# A nanobody against a Vagococcus HotDog ACOT-type protein

The nanobody covered a stretch of strand and neighbouring helices on the HotDog ACOT-type domain-containing protein from Vagococcus, a surface mixing hydrophobic patches with charged side chains. All structures and effects of sequence changes described here came from prediction, and none was measured.

Target sequence, possibly a single domain: MQNEKKSKKFCRDSRTVQTHLVFPQDTNSHNTLYGGKLMSYIDSCAAITALRHTKKTVVTASTDRLNFLAPIPSNHALTLEAFVTGTGKKSMEIFVKVTGEDLFNNQRYLAATCFTTFVVVGDDLPSDYVIPEIKPETREEKLIAQNYQERKNNRLRDLTLEKEFLSDISLTSY

Starting nanobody: EVQLVESGGGVVQPGGSLRLSCVASRISISGRAIAWYRQTPGNQRDWLATISFSGLKTYADSVKGRFTVSRDNAKNTVYLQMNSLRPEDTALYYCRDLRLDYWGQGTLVTVSS

The two are predicted to dock like this:
Amino acid sequence: MQNEKKSKKFCRDSRTVQTHLVFPQDTNSHNTLYGGKLMSYIDSCAAITALRHTKKTVVTASTDRLNFLAPIPSNHALTLEAFVTGTGKKSMEIFVKVTGEDLFNNQRYLAATCFTTFVVVGDDLPSDYVIPEIKPETREEKLIAQNYQERKNNRLRDLTLEKEFLSDISLTSY
Amino acid sequence: EVQLVESGGGVVQPGGSLRLSCVASRISISGRAIAWYRQTPGNQRDWLATISFSGLKTYADSVKGRFTVSRDNAKNTVYLQMNSLRPEDTALYYCRDLRLDYWGQGTLVTVSS
Repeated sequence: MQNEKKSKKFCRDSRTVQTHLVFPQDTNSHNTLYGGKLMSYIDSCAAITALRHTKKTVVTASTDRLNFLAPIPSNHALTLEAFVTGTGKKSMEIFVKVTGEDLFNNQRYLAATCFTTFVVVGDDLPSDYVIPEIKPETREEKLIAQNYQERKNNRLRDLTLEKEFLSDISLTSY
Repeated sequence: EVQLVESGGGVVQPGGSLRLSCVASRISISGRAIAWYRQTPGNQRDWLATISFSGLKTYADSVKGRFTVSRDNAKNTVYLQMNSLRPEDTALYYCRDLRLDYWGQGTLVTVSS
């Protein structure tokens, strides 16, 4: 496509929804889903969204604002929903919403939210390639997309502060 | 300060294997996206493989099936296992922290008969 850098796609075009049952082998001593397993689900679901949006090889660069809001017990289900919320030249932000469900009581709850950053990589990427922009449609999509630039600016500022912090921290062991 | 140090490069015959190491200092590699790149003279650095914060592994088509990336949190190290090496794999190999954009100094791999 000759004008890929000007193309736009609806957030719904790449939206990914996955549902899993929480099995005992994936739970901690409190019978709730391991945070590491949840992060694996988040990464995988967002990766599919990034692949659908770009049709290019993508990799996860970072996660931001991973908020664990409620534990997900054994025998509950979780549903991950991911969509693109902002794009740069070769990077994109994906929001992931994690909903838990008590299957016996028909109760649903927000368990986690996360922003992830994916970058396009690979051998056959045209030198002038630009990730397609998004077209938000729903109220949720518009609200999250509207604040993308501020979140990006905050990430860049936080990165600078983190680099300064890391240069100053003590490595004294206990 | 924060450093990534590659090692394990050397001279190997075609068909041979090498394991590269990327050791981080002052930061934990746990929960970080670490990528491997290589560079031949006169060319740009080419992406090869990434291990994401969650352990998801992604490979360039040129190395898929021959190279494997892995992480050992206890040693604060990311590895690149390179099998079935070819003369075309001769390059300077780098690891990179994708979030902080820190690069190592590189380790040379030479594949020659």

Numbering runs sequentially along each chain, without an antibody scheme. At the start, CDR2 lay over target Asp43 and Val59, CDR1 reached from target Ala61 to Leu171, and CDR3 met the helix bearing target Leu159, Glu162 and Lys163. Every replacement was in the nanobody, and each candidate was compared with the working design, the best so far.

## Ser54His + Leu100Ile + Tyr102Asn

Predicted binding was far weaker with these replacements. Ser54 had hydrogen-bonded to target Asp43, while Leu100 and Tyr102 lay against target Lys163. Histidine might have crowded the acid and asparagine offered less packing surface, but no reliable pose emerged to check either idea.

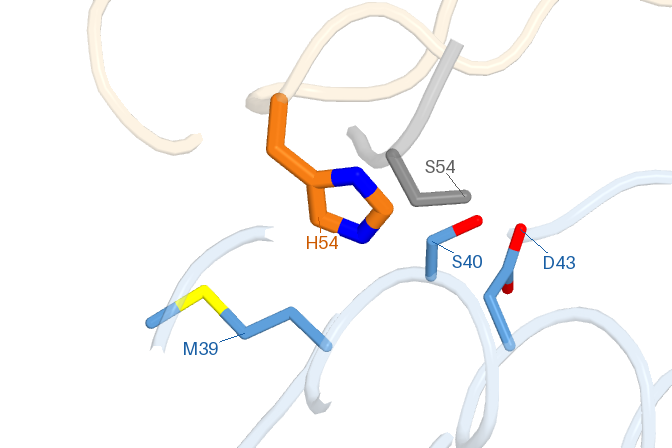
Ser54His beside target Met39, Ser40 and Asp43, with old side chains gray, new ones orange and target residues blue. Throughout, dashed lines are the polar contacts of just the one model drawn; the description keeps to bonds found in a majority of the models.

## Arg26Tyr + Thr50Pro

This pair was expected to reduce affinity sharply, and its placement was uncertain. Tyrosine could hardly reproduce Arg26's hydrogen bonds to the backbone of target Leu166, Ser167 and Ile169. Proline may have distorted the strand where Thr50 met target Val59.

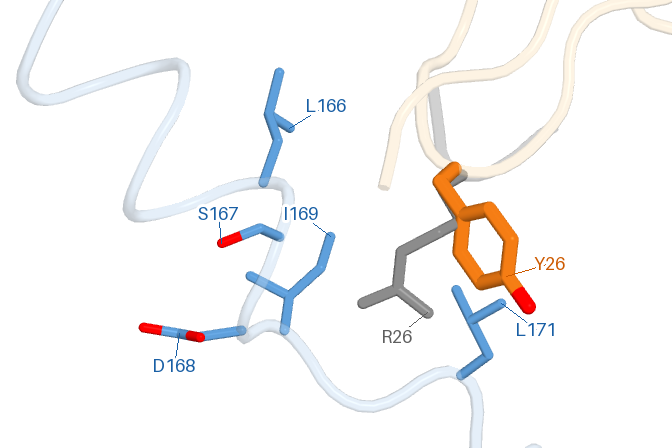
Arg26Tyr, overlaid on the earlier pose, near target Leu166, Ser167, Ile169 and Leu171.

## Ser52Arg + Phe53Pro + Tyr102Ile

The candidate was a much poorer predicted binder, with no dependable pose. It gave up Ser52's hydrogen bond to target Asp43, Tyr102's contact with target Lys163, and the Phe53 ring that rested on target Met39, Asp43, Thr60 and Thr63. Arginine complemented the acid in charge but was possibly too long.

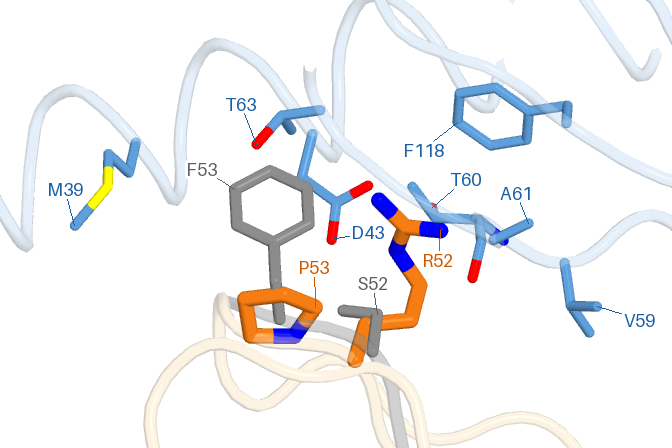
Phe53Pro and Ser52Arg, overlaid on the earlier pose, near target Met39, Asp43 and Thr60.

## Thr50Leu + Ser54Ala + Thr58Arg

Together these underperformed badly in silico, leaving the binding geometry unresolved. Both threonines had touched target Val59, where longer side chains might not fit, and alanine lacked the hydroxyl that bonded to target Asp43.

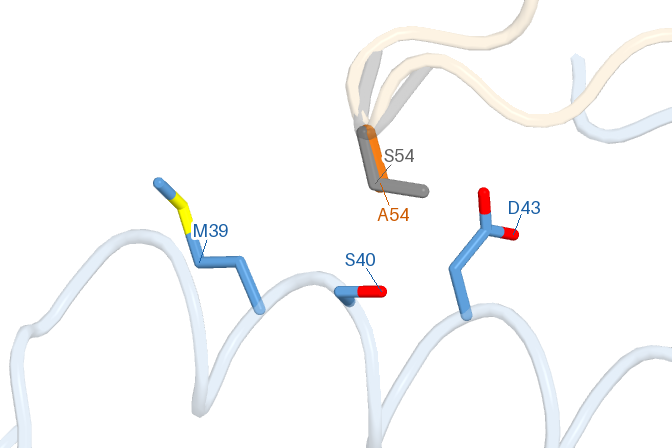
Ser54Ala, overlaid on the earlier pose, beside target Ser40 and Asp43.

## Ser54Thr + Lys57Ile + Thr58Arg

These replacements were predicted to diminish binding greatly. Lys57 had made no steady target contact, and threonine retained a hydroxyl for target Asp43. Arginine beside hydrophobic target Val59 was therefore a plausible liability, though never tested alone.

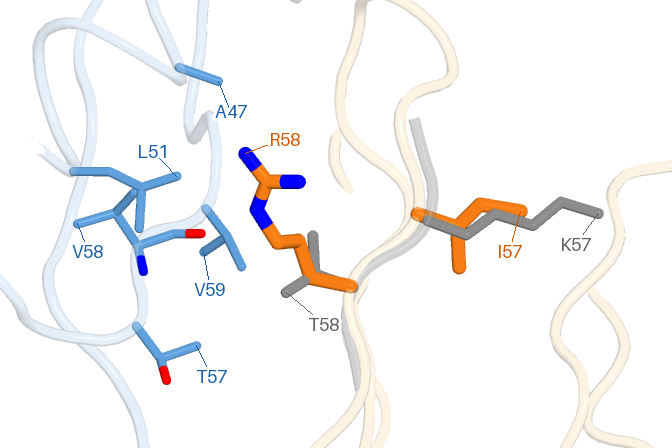
Thr58Arg and Lys57Ile, overlaid on the earlier pose, near target Thr57, Val58 and Val59.

## Ser52Arg + Thr58Leu + Tyr102Val

Expected affinity fell steeply, and the nanobody could not be placed with confidence. Larger residues replaced Ser52 at target Asp43 and Thr58 at target Val59, suggesting crowding, while valine offered target Lys163 less surface than tyrosine.

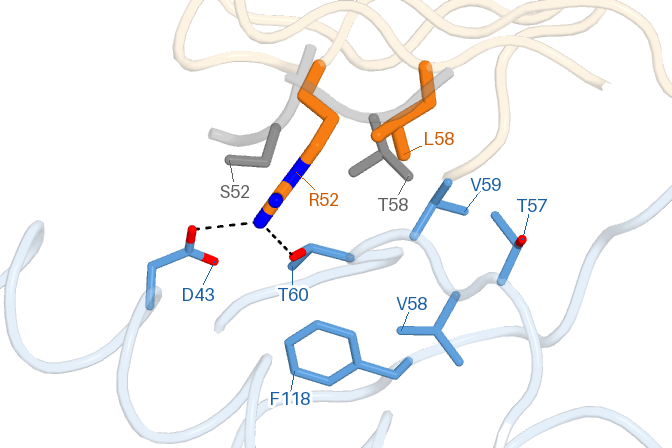
Ser52Arg and Thr58Leu near target Asp43 and Val59.

## Ala33Asn + Thr50Ser

This pair gave a better predicted binder and became the working design. Ala33 had simply touched target Ala61; asparagine also contacted target Thr60 and hydrogen-bonded to the Ala61 backbone. Ser50 preserved the contact with target Val59. An amide suits exposed strand backbone, making the new bond a plausible cause, although the replacements were not separated.

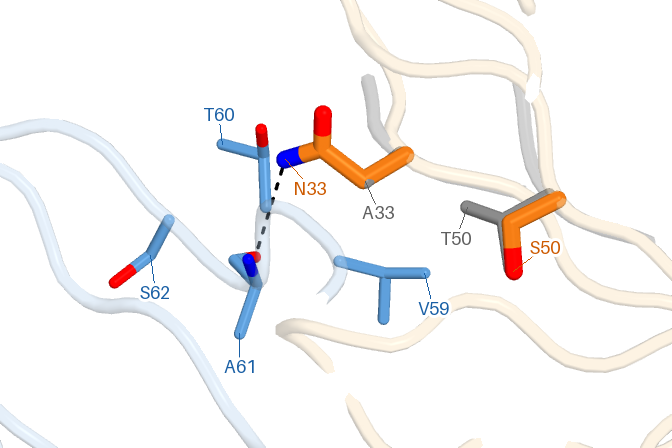
Ala33Asn and Thr50Ser along target Val59, Thr60, Ala61 and Ser62.

## Arg26Lys + Leu100Phe + Tyr102Phe

The candidate outperformed the working design in silico, and all three replacements were carried forward. In the preceding model, Leu100 had packed only against target Leu159. Phe100 spanned target Leu159, Glu162, Lys163 and Leu166, with a backbone hydrogen bond to Lys163; its broad ring seemed suited to the leucines and the aliphatic stems of the charged residues.

Phe102 sat against target Lys163, which tyrosine had only grazed, and nanobody Arg99 gained a backbone hydrogen bond with target Ala61. However, Lys26 lost arginine's bond to the target Ser167 backbone, and framework Asp61 came near the like-charged target Asp124.

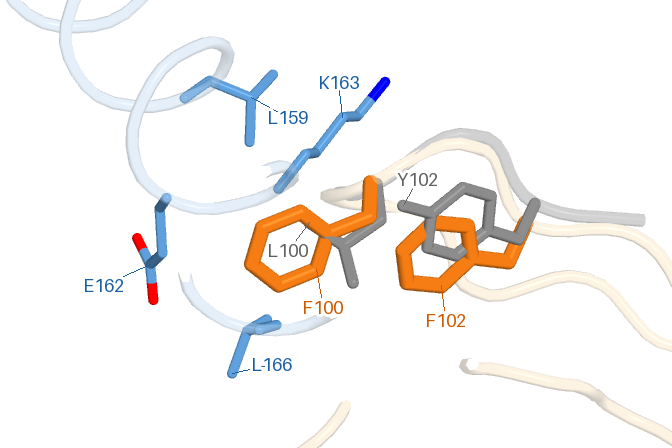
Leu100Phe and Tyr102Phe against target Leu159, Glu162, Lys163 and Leu166.

## Lys26Arg + Phe53Tyr

Predicted binding became far weaker, without a trustworthy pose. Lys26 had only brushed target Ile169 and Leu171, and arginine had been accommodated there earlier. Suspicion thus fell on tyrosine's hydroxyl, which might not fit where Phe53 met target Met39, Asp43 and Thr60.

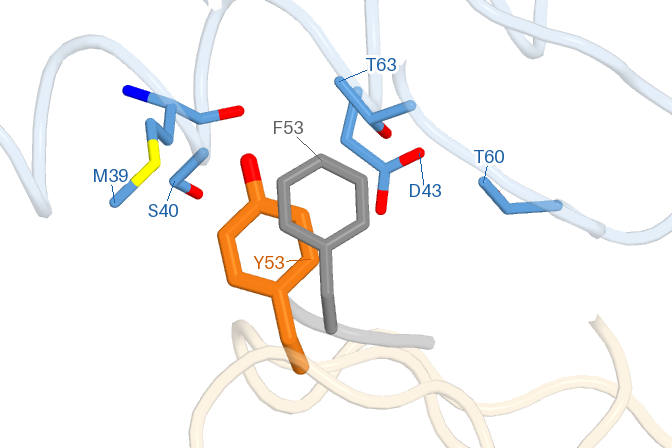
Phe53Tyr, overlaid on the earlier pose, near target Met39, Asp43 and Thr60.

## Asn33Gln + Leu98Phe + Phe100Gly

This combination was expected to reduce affinity severely. Asn33 and Leu98 had both contacted target Ala61, and enlarging them may have crowded the strand. Glycine removed the ring covering target Leu159 and Leu166. No firm pose distinguished these explanations.

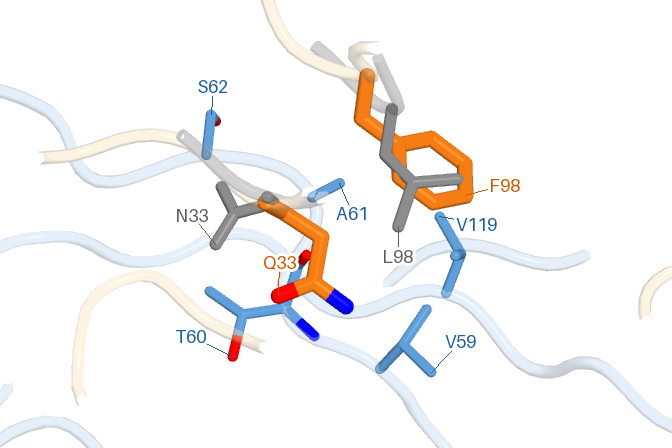
Asn33Gln and Leu98Phe near target Thr60, Ala61 and Ser62.

## Lys26Arg + Phe102Tyr

Predicted binding was essentially unchanged, so the working design stayed. Arg26 hydrogen-bonded to the target Ile169 backbone and packed against Leu171, Tyr102 kept the contact with target Lys163, and nanobody Asp61 no longer approached target Asp124. Because these reversions retained Phe100, they pointed to Leu100Phe as the main source of the earlier gain.

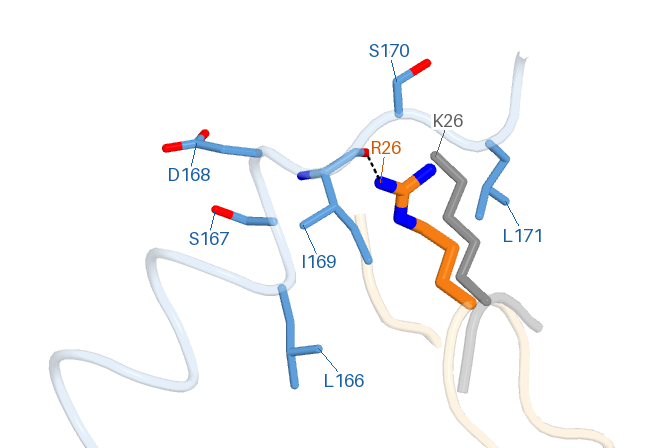
Lys26Arg beside target Ser167, Ile169 and Leu171.

## Ser50Asn + Ser52Lys + Phe100Val

The candidate fared far worse in silico and had no convincing pose. Asparagine added polar bulk at target Val59, lysine replaced the short hydroxyl bonded to target Asp43, and valine probably could not span the helix as Phe100 had.

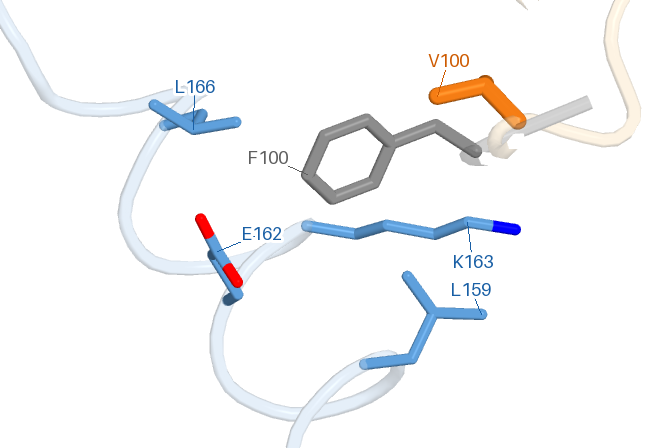
Phe100Val, overlaid on the earlier pose, facing target Leu159, Glu162, Lys163 and Leu166.

## Arg32Tyr + Arg99Trp + Phe100Leu

These replacements made a poorer predicted binder. Trp99 touched target Ser62, Arg155 and Leu159 but lost arginine's salt bridge to Glu162 and backbone bond with Ala61. Leu100 fell short of target Leu166, and Tyr32, like Arg32, made only glancing contact. The added packing, including nanobody Leu98 against target Val59, apparently did not compensate.

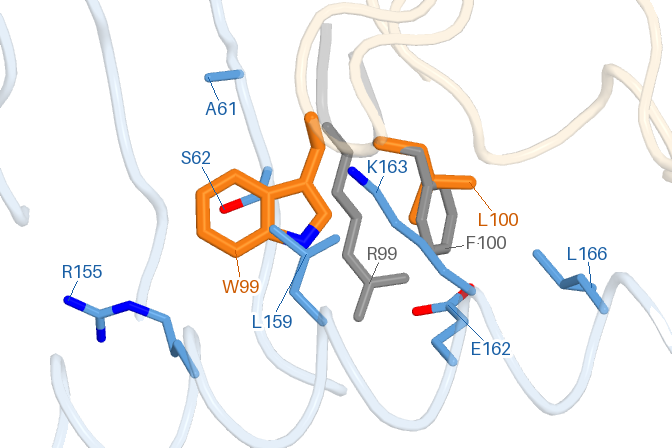
Arg99Trp and Phe100Leu near target Ser62, Arg155, Leu159 and Glu162.

## Asn33Phe + Phe100Leu

This pair was predicted to diminish binding drastically, leaving no credible pose. Leu100 had docked against the target helix in other designs, so Phe33 was the likelier cause: it was bulky and lacked the amide that bonded to target Ala61.

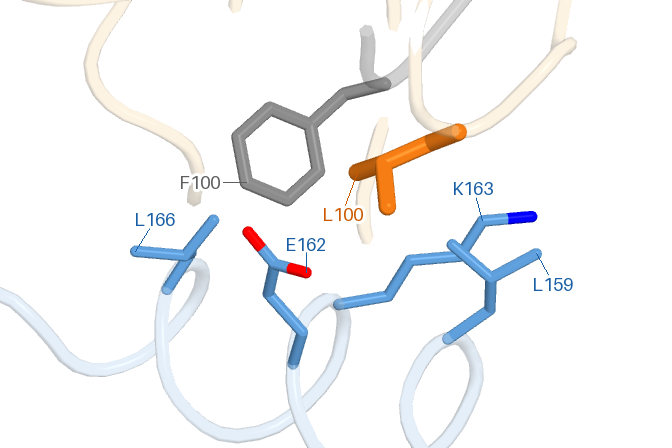
Phe100Leu facing target Leu159, Glu162, Lys163 and Leu166.

## Asn33Asp + Ser50Gly + Leu56Pro

A much poorer predicted binder resulted, with uncertain geometry. Aspartate lacked asparagine's side-chain hydrogen-bond donor near target Ala61, and glycine removed the side chain touching target Val59. Leu56 had only skimmed target Asp43 and Ala47, but proline could have reshaped CDR2.

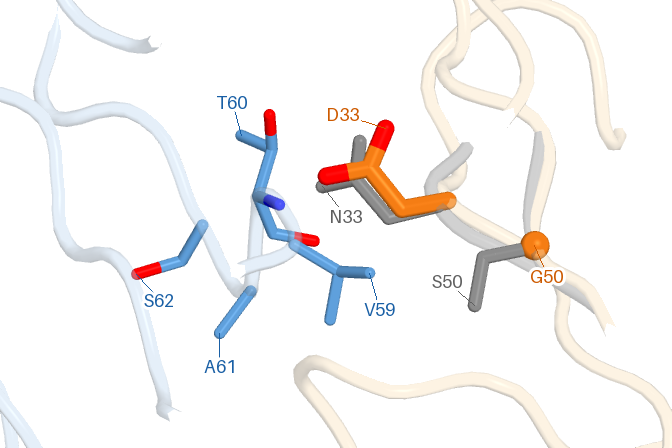
Asn33Asp and Ser50Gly, overlaid on the earlier pose, along target Val59 to Ser62.

## Asn33Asp + Phe53Gln + Thr58Asn

Modelled affinity dropped heavily, and no pose was reliable. Besides placing a charge near the target Ala61 backbone, the candidate made the contacts with target Met39 and Val59 more polar, probably at the expense of hydrophobic packing.

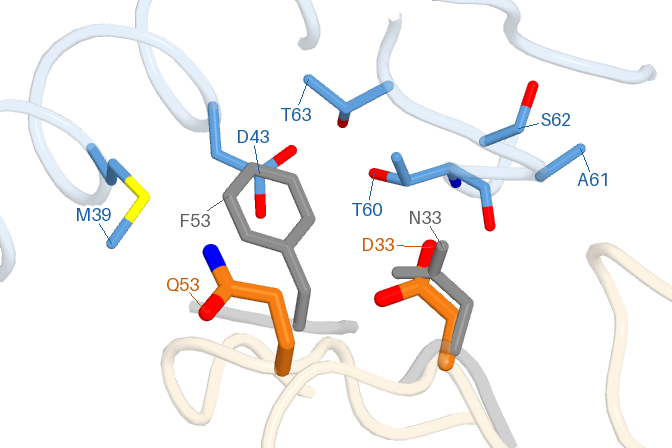
Phe53Gln and Asn33Asp, overlaid on the earlier pose, near target Met39, Asp43 and Ala61.

## Ser54Asn + Leu98Gln + Arg99Ile

These underperformed by a wide margin in silico, with the complex poorly defined. Isoleucine could not replace Arg99's salt bridge to target Glu162, glutamine brought polarity to target Ala61, and asparagine may have fitted less well than Ser54 against target Ser40 and Asp43.

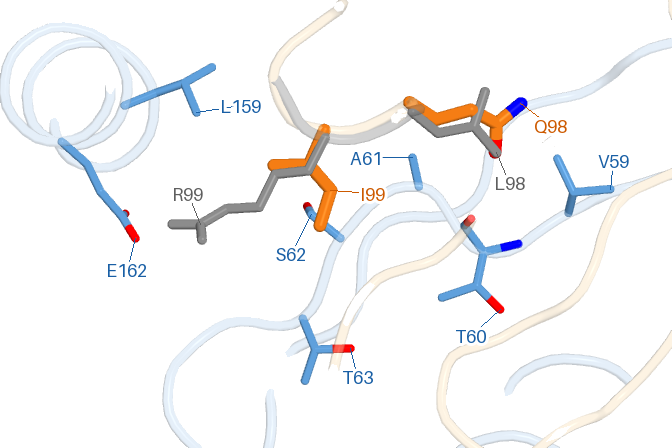
Arg99Ile and Leu98Gln, overlaid on the earlier pose, near target Ala61, Ser62 and Glu162.

## Ser50Asp + Phe53Leu + Arg99Thr

Predicted binding was much weaker, again without a settled pose. The candidate put an acid beside target Val59, removed the aromatic ring from target Met39 and gave up the positive charge paired with target Glu162. Any of these could have contributed.

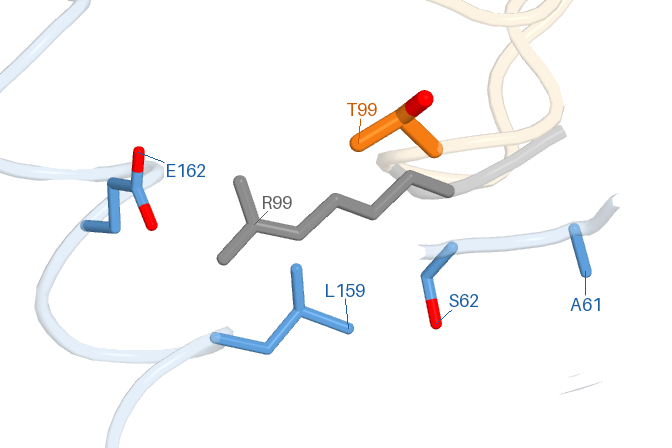
Arg99Thr, overlaid on the earlier pose, near target Ser62, Leu159 and Glu162.

## The resulting design and the target's preferences

The best design carried Arg26Lys + Ala33Asn + Thr50Ser + Leu100Phe + Tyr102Phe. It was a far better predicted binder than the start, with a moderately confident interface.

Final nanobody: EVQLVESGGGVVQPGGSLRLSCVASKISISGRNIAWYRQTPGNQRDWLASISFSGLKTYADSVKGRFTVSRDNAKNTVYLQMNSLRPEDTALYYCRDLRFDFWGQGTLVTVSS

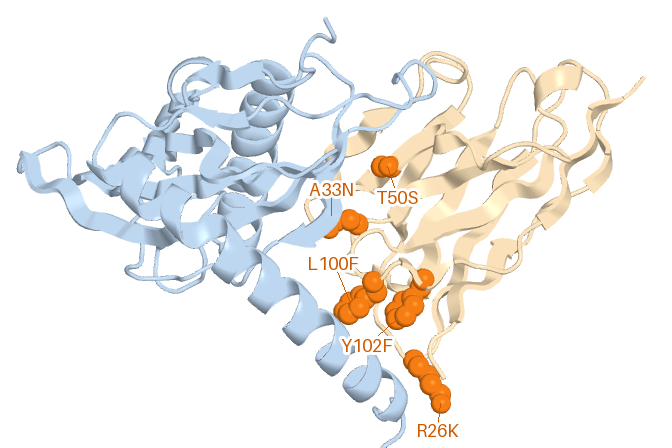
The final complex, with the target pale blue, the nanobody pale orange and side chains differing from the start as orange spheres.

The predictions favored phenylalanine at nanobody position 100, covering the target helix from Leu159 to Leu166, and Asn33 bonding to the target Ala61 backbone, accompanied by Ser50 at target Val59. They also favored keeping nanobody Ser52 and Ser54 at target Asp43, Phe53 against target Met39, Thr58 at target Val59, Leu98 at target Ala61, and Arg99 paired with target Glu162. Nanobody positions 26 and 102 accepted lysine with phenylalanine or arginine with tyrosine.

Combinations that added bulk or charge along the target strand, put proline in CDR2, shrank residue 100 or removed Arg99 were disfavored. Since replacements always came in groups, these cautions applied more firmly to the combinations than to any single residue.